Target, a TonB C-terminal domain-containing protein from Flavobacterium: MKKLIALLLLFYATGAFSQSVATDVDNTIYDISVLDVKPSFSEGQEKLNFYINENGFAAQPKEKRNAKCFALFVVEKDGSLTDIKILGKSKVDARKSEGLIAMLQSLPKWNPGKRNGQQVRVLYVLPLGN

Starting binder, an 84-residue helical minibinder: MKKKEEKKEEEREELEFYLELAEDAEKSSRIFIDAKFLAQVIKLEQPEDSRLYKFAKHLQNASPSEIKKYLKEFKKIVKEELKQ

Structure prediction before any mutation:
């Protein structure tokens, strides 16, 4: 009886923690420049660059003003990506855009950004060459 | 190495892109998020001492109630830059 009750309490406490985190979460979408820890792809930048290149884009232009287009998304607190858009200074091939979005959605979750020791939602802008 | 004429054309393309992003944000059901994307793009591309960068910082920190006003002001600034 006591052992079963203790097991159930642990289970409920785990669920309550998840619920409490969800209700107390700051919904602000932060700029990358104010973070303690910037979000990053969990498998590393080289692997991300490889996937970008396989979808017909040049990863990480050496100068930011050399970007031809941008992948824009929110890195959520759990590292998932939402609100993914591909926007270009000139027309971007629709198949390339759809391919990149599908690839980004298929990737493992990112390491989330942190501010003041807490995981936060981060506005992420990924500049790309064409 | 870029020529002066190519640099001017690229700057014009950037300004036209910013104006397009601002207009799209104003029409968006997600105006708050789209305005923040615009601000971040400008902060990546513009010098920190530029008028556009300084205003992008305001736009980035704007409340939901301020965002429409700031987008209109931003578009005005971009249009002024396009005329120069």
């Amino acid at each position: 009886m006591k052992k079963l009750i203790a097991l159930l309490l642990l289970f409920y406490a785990t669920g309550a923690f998840s619920q409490s985190v969800a209700t107390d979460v700051d919904n602000t979408i932060y700029d990358i420049s104010v973070l303690d820890v910037k979000p990053s792809f969990s498998e590393g930048q080289e692997k991300l660059n490889f996937y970008i290149n396989e979808n017909g884009f040049a990863a990480q232009p050496k100068e930011k003003r050399n970007a031809k287009c941008f992948a824009l998304f929110v890195v959520e607190k759990d590292g998932s990506l939402t609100d993914i858009k591909i926007l270009g200074k000139s027309k971007v091939d629709a198949r390339k855009s759809e391919g990149l979005i599908a690839m980004l959605q298929s990737l493992p979750k990112w390491n989330p950004g942190k501010r003041n020791g807490q995981q936060v939602r981060v506005l992420y802008v990924l500049p790309l060459g064409n | 190495m870029k020529k002066k004429e190519e640099k001017k054309e690229e700057e014009r393309e950037e300004l036209e892109f910013y104006l397009e992003l601002a207009e799209d944000a104003e029409k968006s059901s997600r105006i708050f998020i789209d305005a923040k994307f615009l601000a971040q793009v400008i902060k990546l591309e513009q010098p920190e001492d530029s008028r556009l960068y300084k205003f992008a910082k305001h736009l980035q920190n704007a409340s939901p109630s301020e965002i429409k006003k700031y987008l209109k002001e931003f578009k005005k600034i971009v249009k002024e830059e396009l005329k120069q």

The site centres on target strands carrying Phe70, Leu72, Leu87, Leu123 and Val125. Around this hydrophobic face lie the target's acidic Asp31 and Asp83 and basic Lys64, Arg65, Lys85 and Lys89. The binder meets it mainly with helices 1 and 2. Structures and outcomes here are all computed, not measured. Each mutant is compared with its parent, the best design up to that point.

## Mutant 1

F37Y with E48P ranks about level with the starting design, which stays the parent. In helix 2, Tyr37 lies against target Leu72 and Leu123 as phenylalanine did, adds Val125, and hydrogen-bonds to the backbone of Phe73. Binder loop position 48 has no lasting target contact either way. Binder Leu21 loses target Leu87, which may offset any gain.

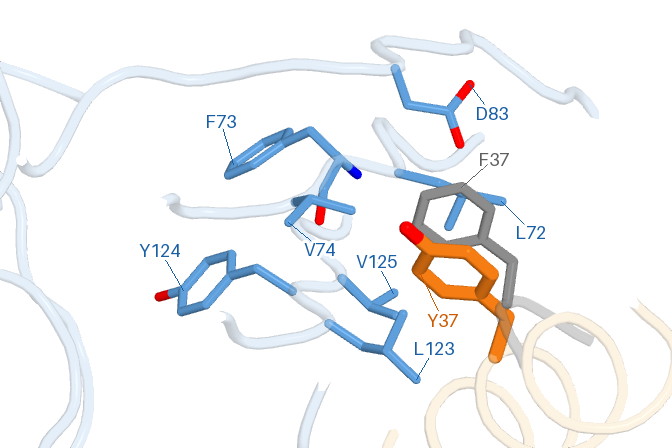
F37Y near target Leu72, Phe73 and Leu123, with the old side chain gray, the new one orange and target residues blue, as in all close-ups. The close-ups each come from a single predicted structure, whose polar contacts are dashed; only those that persist from model to model count as bonds in the text.

## Mutant 2

E11Q, L44D and E45W together are predicted to bind more weakly and are dropped. In helix 2, Asp44 forms a salt bridge with target Lys64 but gives up leucine's hydrophobic contact with Val125. Trp45 leans on target Arg65, Phe70 and Lys89, but cannot keep glutamate's salt bridge to Lys89. Binder Gln11 loses only a faint contact, so the helix 2 changes are the likelier cause.

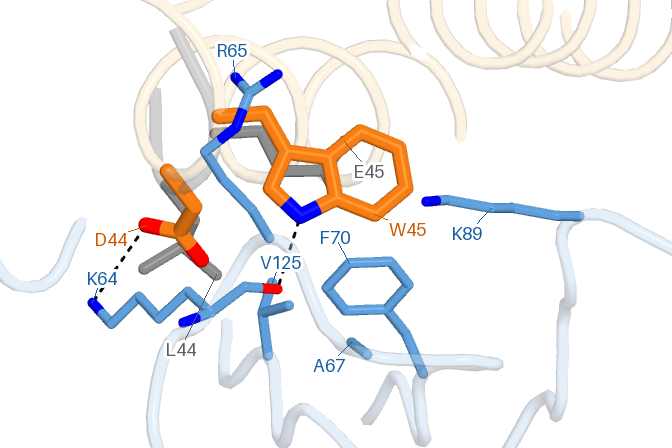
E45W and L44D with target Lys64, Arg65, Phe70, Lys89 and Val125.

## Mutant 3

The combination F37Y, L44F and N61K ranks better and becomes the parent. Binder Tyr37 now reaches target Lys85 and hydrogen-bonds to the Asp83 backbone. Phe44 trades target Val125 for Phe70 and Pro127, ring-shaped partners that suit an aromatic side chain. Position 61, in helix 3, stays off the interface. Since F37Y brought no gain in mutant 1, Phe44 plausibly matters, though it is not tested alone.

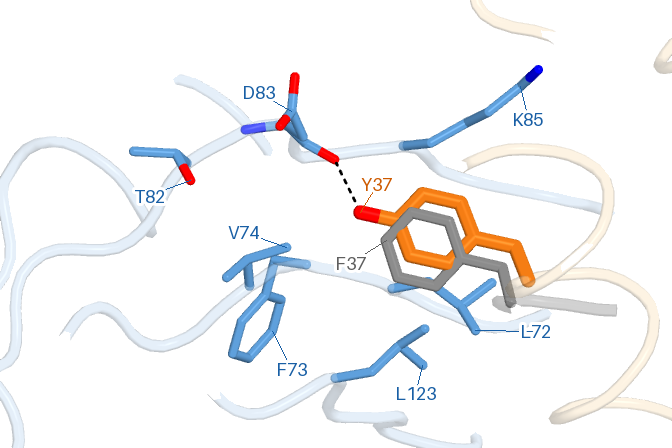
F37Y among target Leu72, Phe73, Asp83, Lys85 and Leu123.

## Mutant 4

With Y37A and V41W, the binder is far less likely to bind, by the model, and the parent is kept. No reliable bound arrangement emerges, so the new contacts are unknown. Alanine removes the ring that covered target Leu72 and Leu123, while tryptophan may be too bulky for valine's place against Phe70 and Leu72. Either could upset the centre of the interface.

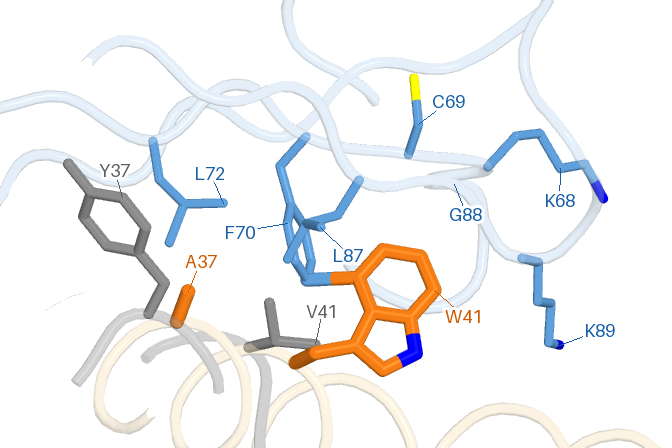
Y37A and V41W, with target Phe70, Leu72 and Leu87.

## Mutant 5

E45L with L59I ranks worse and is not kept. Binder Leu45 touches target Arg65, Phe70 and Lys89, but the salt bridge from this position to Lys89 is gone, although binder Glu14 picks one up. Binder Val41 also slips off target Leu72. Position 59, in helix 3, is outside the interface. As in mutant 2, a hydrophobic residue may be a poor match for this basic rim.

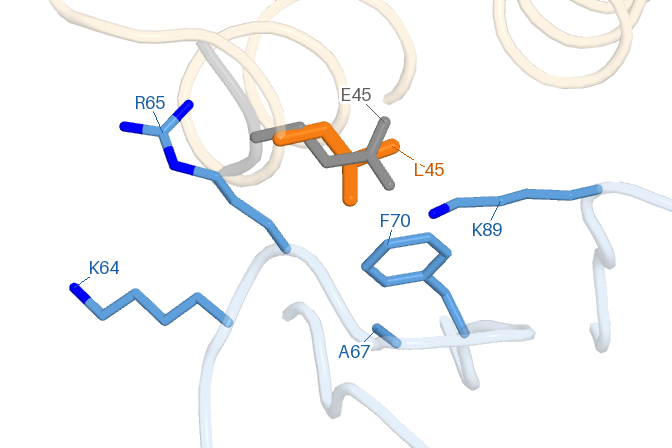
E45L beside target Arg65, Phe70 and Lys89.

## Mutant 6

Pairing Y37M with Q40I gives weaker predicted binding, so the parent stands. Binder Met37 still covers target Leu72 and Leu123 but loses Phe73 and the hydrogen bond to the Asp83 backbone. Ile40, a turn further along helix 2, adds target Val125 but cannot make glutamine's hydrogen bond to Asp31. The new hydrophobic contact apparently does not repay these losses.

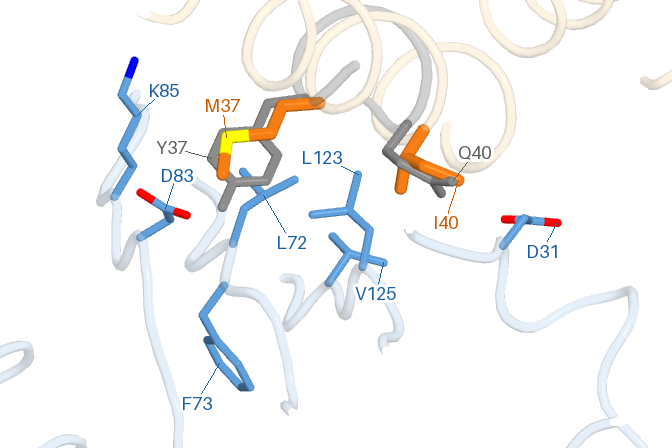
Y37M and Q40I with target Asp31, Leu72, Asp83, Leu123 and Val125.

## Mutant 7

The mutant carrying L21K, R30Q and F44M ranks worse and is set aside. Lys21, in helix 1, still touches target Leu87 but brings a charge to a hydrophobic spot. In the binder's loop, Gln30 hydrogen-bonds to target Lys85, removing arginine's likely repulsion there but also its salt bridge to Asp83. Met44 keeps target Pro127 and gains Val125, leaving Phe70 and Lys64. Any of the three could contribute.

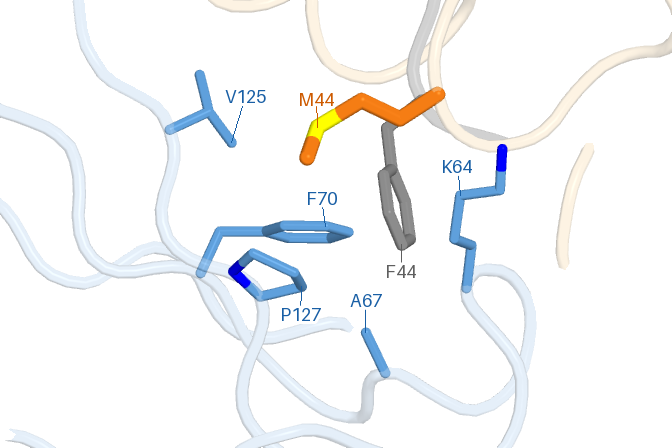
F44M with target Lys64, Phe70, Val125 and Pro127.

## Mutant 8

E14N plus V41I is predicted to bind more tightly, and both mutations carry forward. In helix 1, Asn14 hydrogen-bonds to target Lys89, which the parent's glutamate only grazed. Ile41 meets the same target residues as valine, Phe70 and Leu72, and its extra carbon may fill that space more snugly. The gain cannot be divided between them.

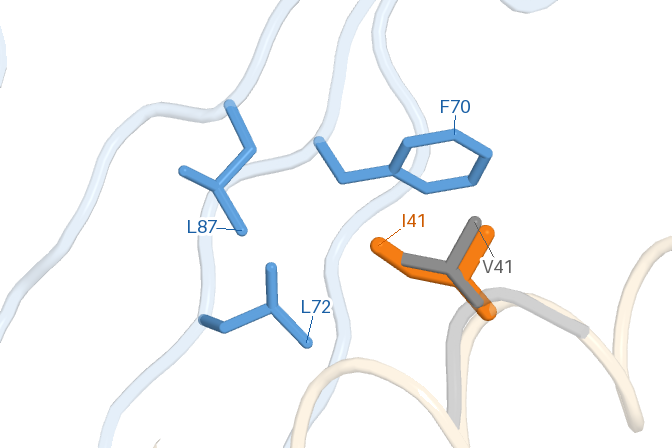
V41I against target Phe70, Leu72 and Leu87.

## Mutant 9

F17Q, Y37M and Q60A together rank far worse and are discarded. In helix 1, Phe17 spanned target Phe70, Leu87, Gly88 and Lys89. Glutamine hydrogen-bonds to the Gly88 backbone but abandons Phe70 and Leu87. Binder Met37 retains only target Leu72 and Leu123, and Ala60, in helix 3, hardly reaches target Asp31. Removing both aromatic rings probably explains much of the drop.

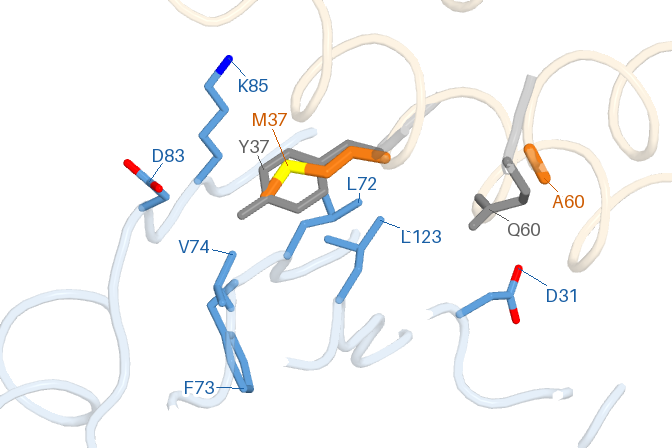
Y37M and Q60A with target Asp31, Leu72, Phe73 and Leu123.

## Mutant 10

F44Y with E45K leaves predicted binding about unchanged, and the parent stays. Binder Tyr44 keeps the ring's contacts and adds target Pro61 and Ala67. Lys45 gives up the salt bridge to target Lys89 but hydrogen-bonds to the backbones of Arg65 and Ala67, while binder Glu16 pairs with Lys89. Position 45 thus need not be acidic, perhaps because other polar contacts can compensate.

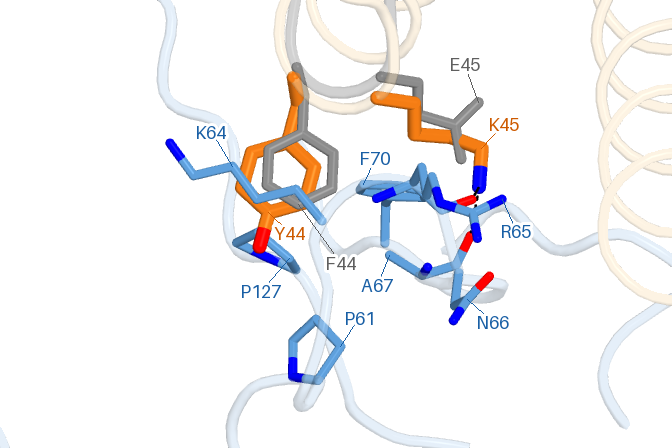
F44Y and E45K with target Pro61, Arg65, Ala67, Phe70 and Pro127.

## Mutant 11

I41N and K43V make the binder far less likely to bind, by the model, and neither is kept. The mutant cannot be placed on the target with confidence. Asn41 would put a polar amide against hydrophobic target Phe70 and Leu72, and Val43 cannot form lysine's salt bridge to target Asp31. Both are plausible causes.

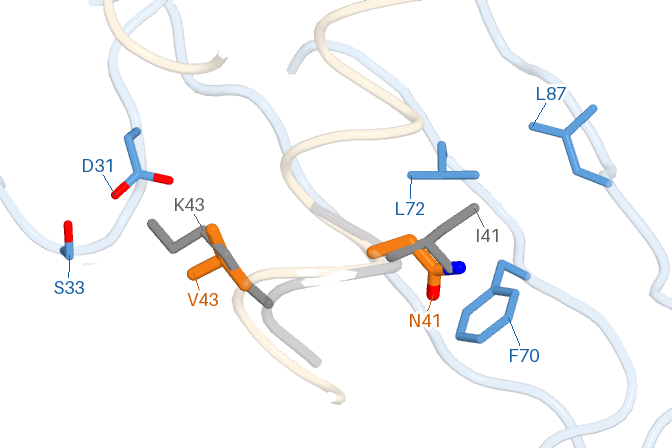
I41N and K43V laid onto the parent's pose, with target Asp31, Phe70 and Leu72.

## Mutant 12

N14E combined with D34Y ranks worse, leaving the parent in place. Restored binder Glu14 swaps asparagine's hydrogen bond to target Lys89 for a salt bridge, not obviously a loss. At the start of helix 2, Tyr34 merely rests against target Lys85, where aspartate paired with its charge. That missing salt bridge is the more evident cost, though the reversal at 14 may contribute.

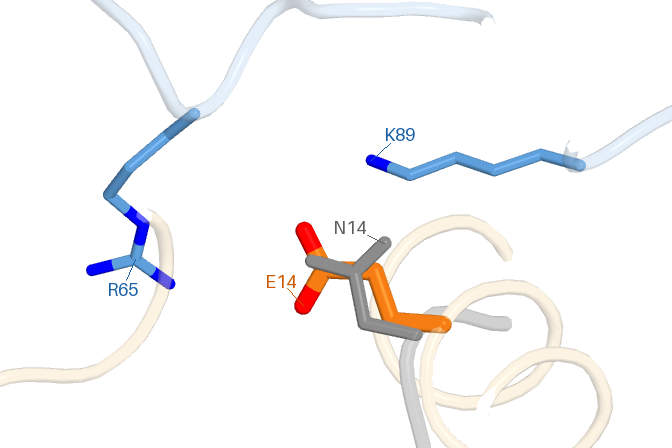
N14E near target Arg65 and Lys89.

## Mutant 13

With F17M and F44N, predicted binding is much weaker, and the mutant is dropped. Binder Met17 holds only target Gly88. Asn44 loses target Phe70 and just brushes Lys64, Arg65 and Pro127. Hydrogen bonds from binder Tyr37 and Gln40 vanish too. Both replaced rings contacted target Phe70, which suggests that covering it matters.

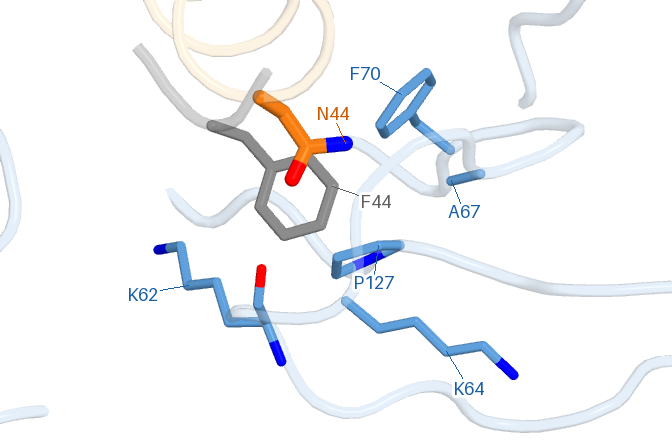
F44N with target Lys64, Phe70 and Pro127.

## Mutant 14

I33W with Q40M ranks worse and goes no further. Binder Trp33, early in helix 2, meets target Ile29 in place of Leu123. Met40 adds target Val125 but loses the hydrogen bond to Asp31, and binder Gln60 also leaves that aspartate. This echoes mutant 6 and hints that position 40 needs a hydrogen-bond donor.

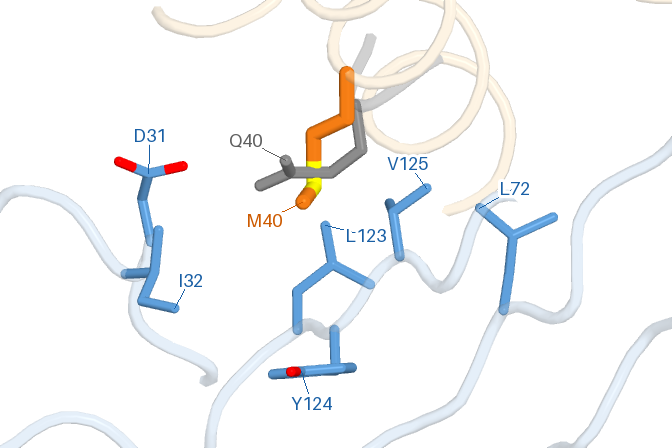
Q40M with target Asp31, Leu123 and Val125.

## Mutant 15

I33N, Y37R and K83A together rank about the same as the parent, which is retained. Binder Asn33 leaves target Leu123 and only skims Asp83. Arg37 keeps target Leu72 and the hydrogen bond to the Asp83 backbone, and adds a salt bridge to Asp83, though its charge sits near Lys85. A long side chain with a polar tip can apparently stand in for tyrosine. Binder position 83, in helix 4, is off the interface.

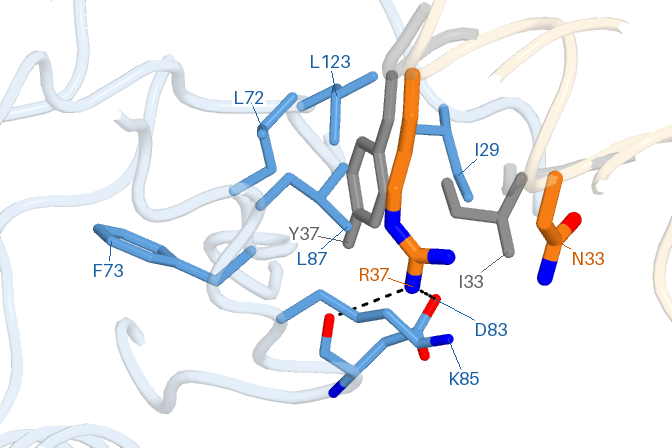
Y37R and I33N with target Leu72, Asp83, Lys85 and Leu123.

## Mutant 16

E10L plus D34E is predicted to bind more weakly and is not adopted. In helix 1, Leu10 settles against target Arg65, which glutamate scarcely reached. Binder Glu34 preserves the salt bridge to target Lys85. Elsewhere, binder Lys36 loses target Leu123 and Tyr37 loses Phe73. The longer acid may nudge helix 2, but the contacts give no clear explanation.

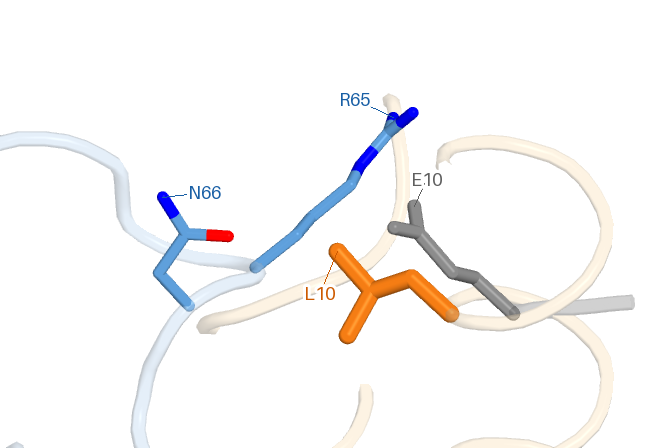
E10L beside target Arg65 and Asn66.

## Mutant 17

E23K with K68Q ranks better and becomes the parent. Neither binder position, in helices 1 and 4, makes a lasting target contact before or after. Binder Glu10 gains a hydrogen bond to target Asn66, and Glu45 also touches that residue. The effect is presumably indirect, and the contacts do not show how it arises.

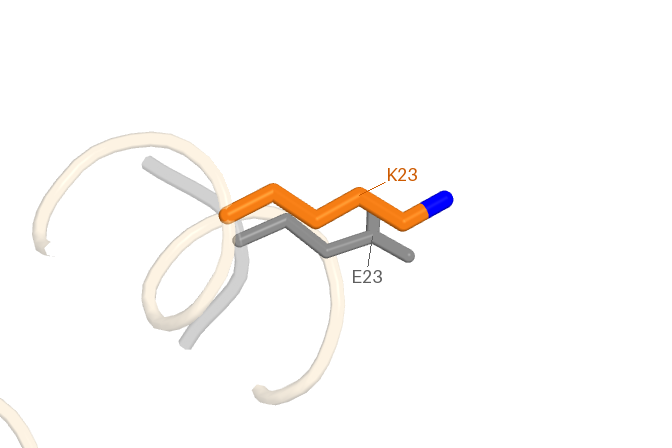
E23K, with no target residue close enough to be drawn.

## What the predictions favor

Mutant 17 is the best design overall and ranks far better than the start. It carries E14N, E23K, F37Y, V41I, L44F, N61K and K68Q.

Final binder: MKKKEEKKEEERENLEFYLELAKDAEKSSRIFIDAKYLAQIIKFEQPEDSRLYKFAKHLQKASPSEIQKYLKEFKKIVKEELKQ

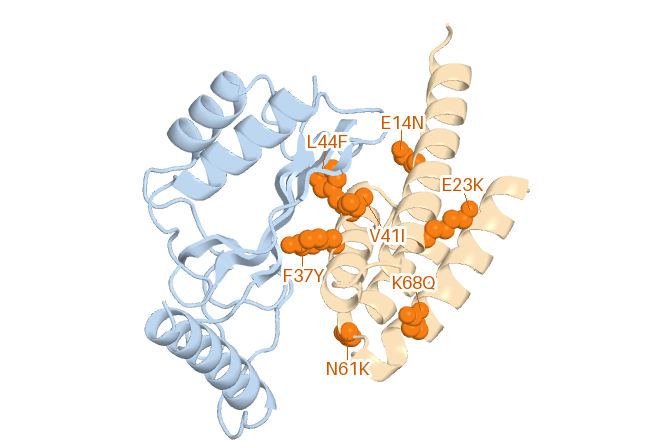
The final complex, with the target pale blue, the binder pale orange and side chains that differ from the start as orange spheres.

Every mutation is tested in combination, so these preferences are inferences. The predictions favor a hydrophobic core around target Phe70 and Leu72: phenylalanine at binder position 17, a medium-sized branched residue such as isoleucine at 41, and phenylalanine or tyrosine at 44. Binder position 37 suits an aromatic ring, or arginine, which like tyrosine can lie along target Leu72 and hydrogen-bond to Asp83.

Around that core, the predictions favor polar partners. Binder Gln40 and Lys43 meet target Asp31, Arg30 pairs with target Asp83, Asp34 with target Lys85, and Asn14 and Glu45 with target Lys89. Lysine is tolerated at 45 alongside Tyr44.

Avoid removing the rings at binder positions 17 and 44, alanine or methionine at 37, a very bulky or polar residue at 41, and hydrophobic replacements at 34, 40, 43 and 45. Each of these appears only in mutants predicted to bind more weakly.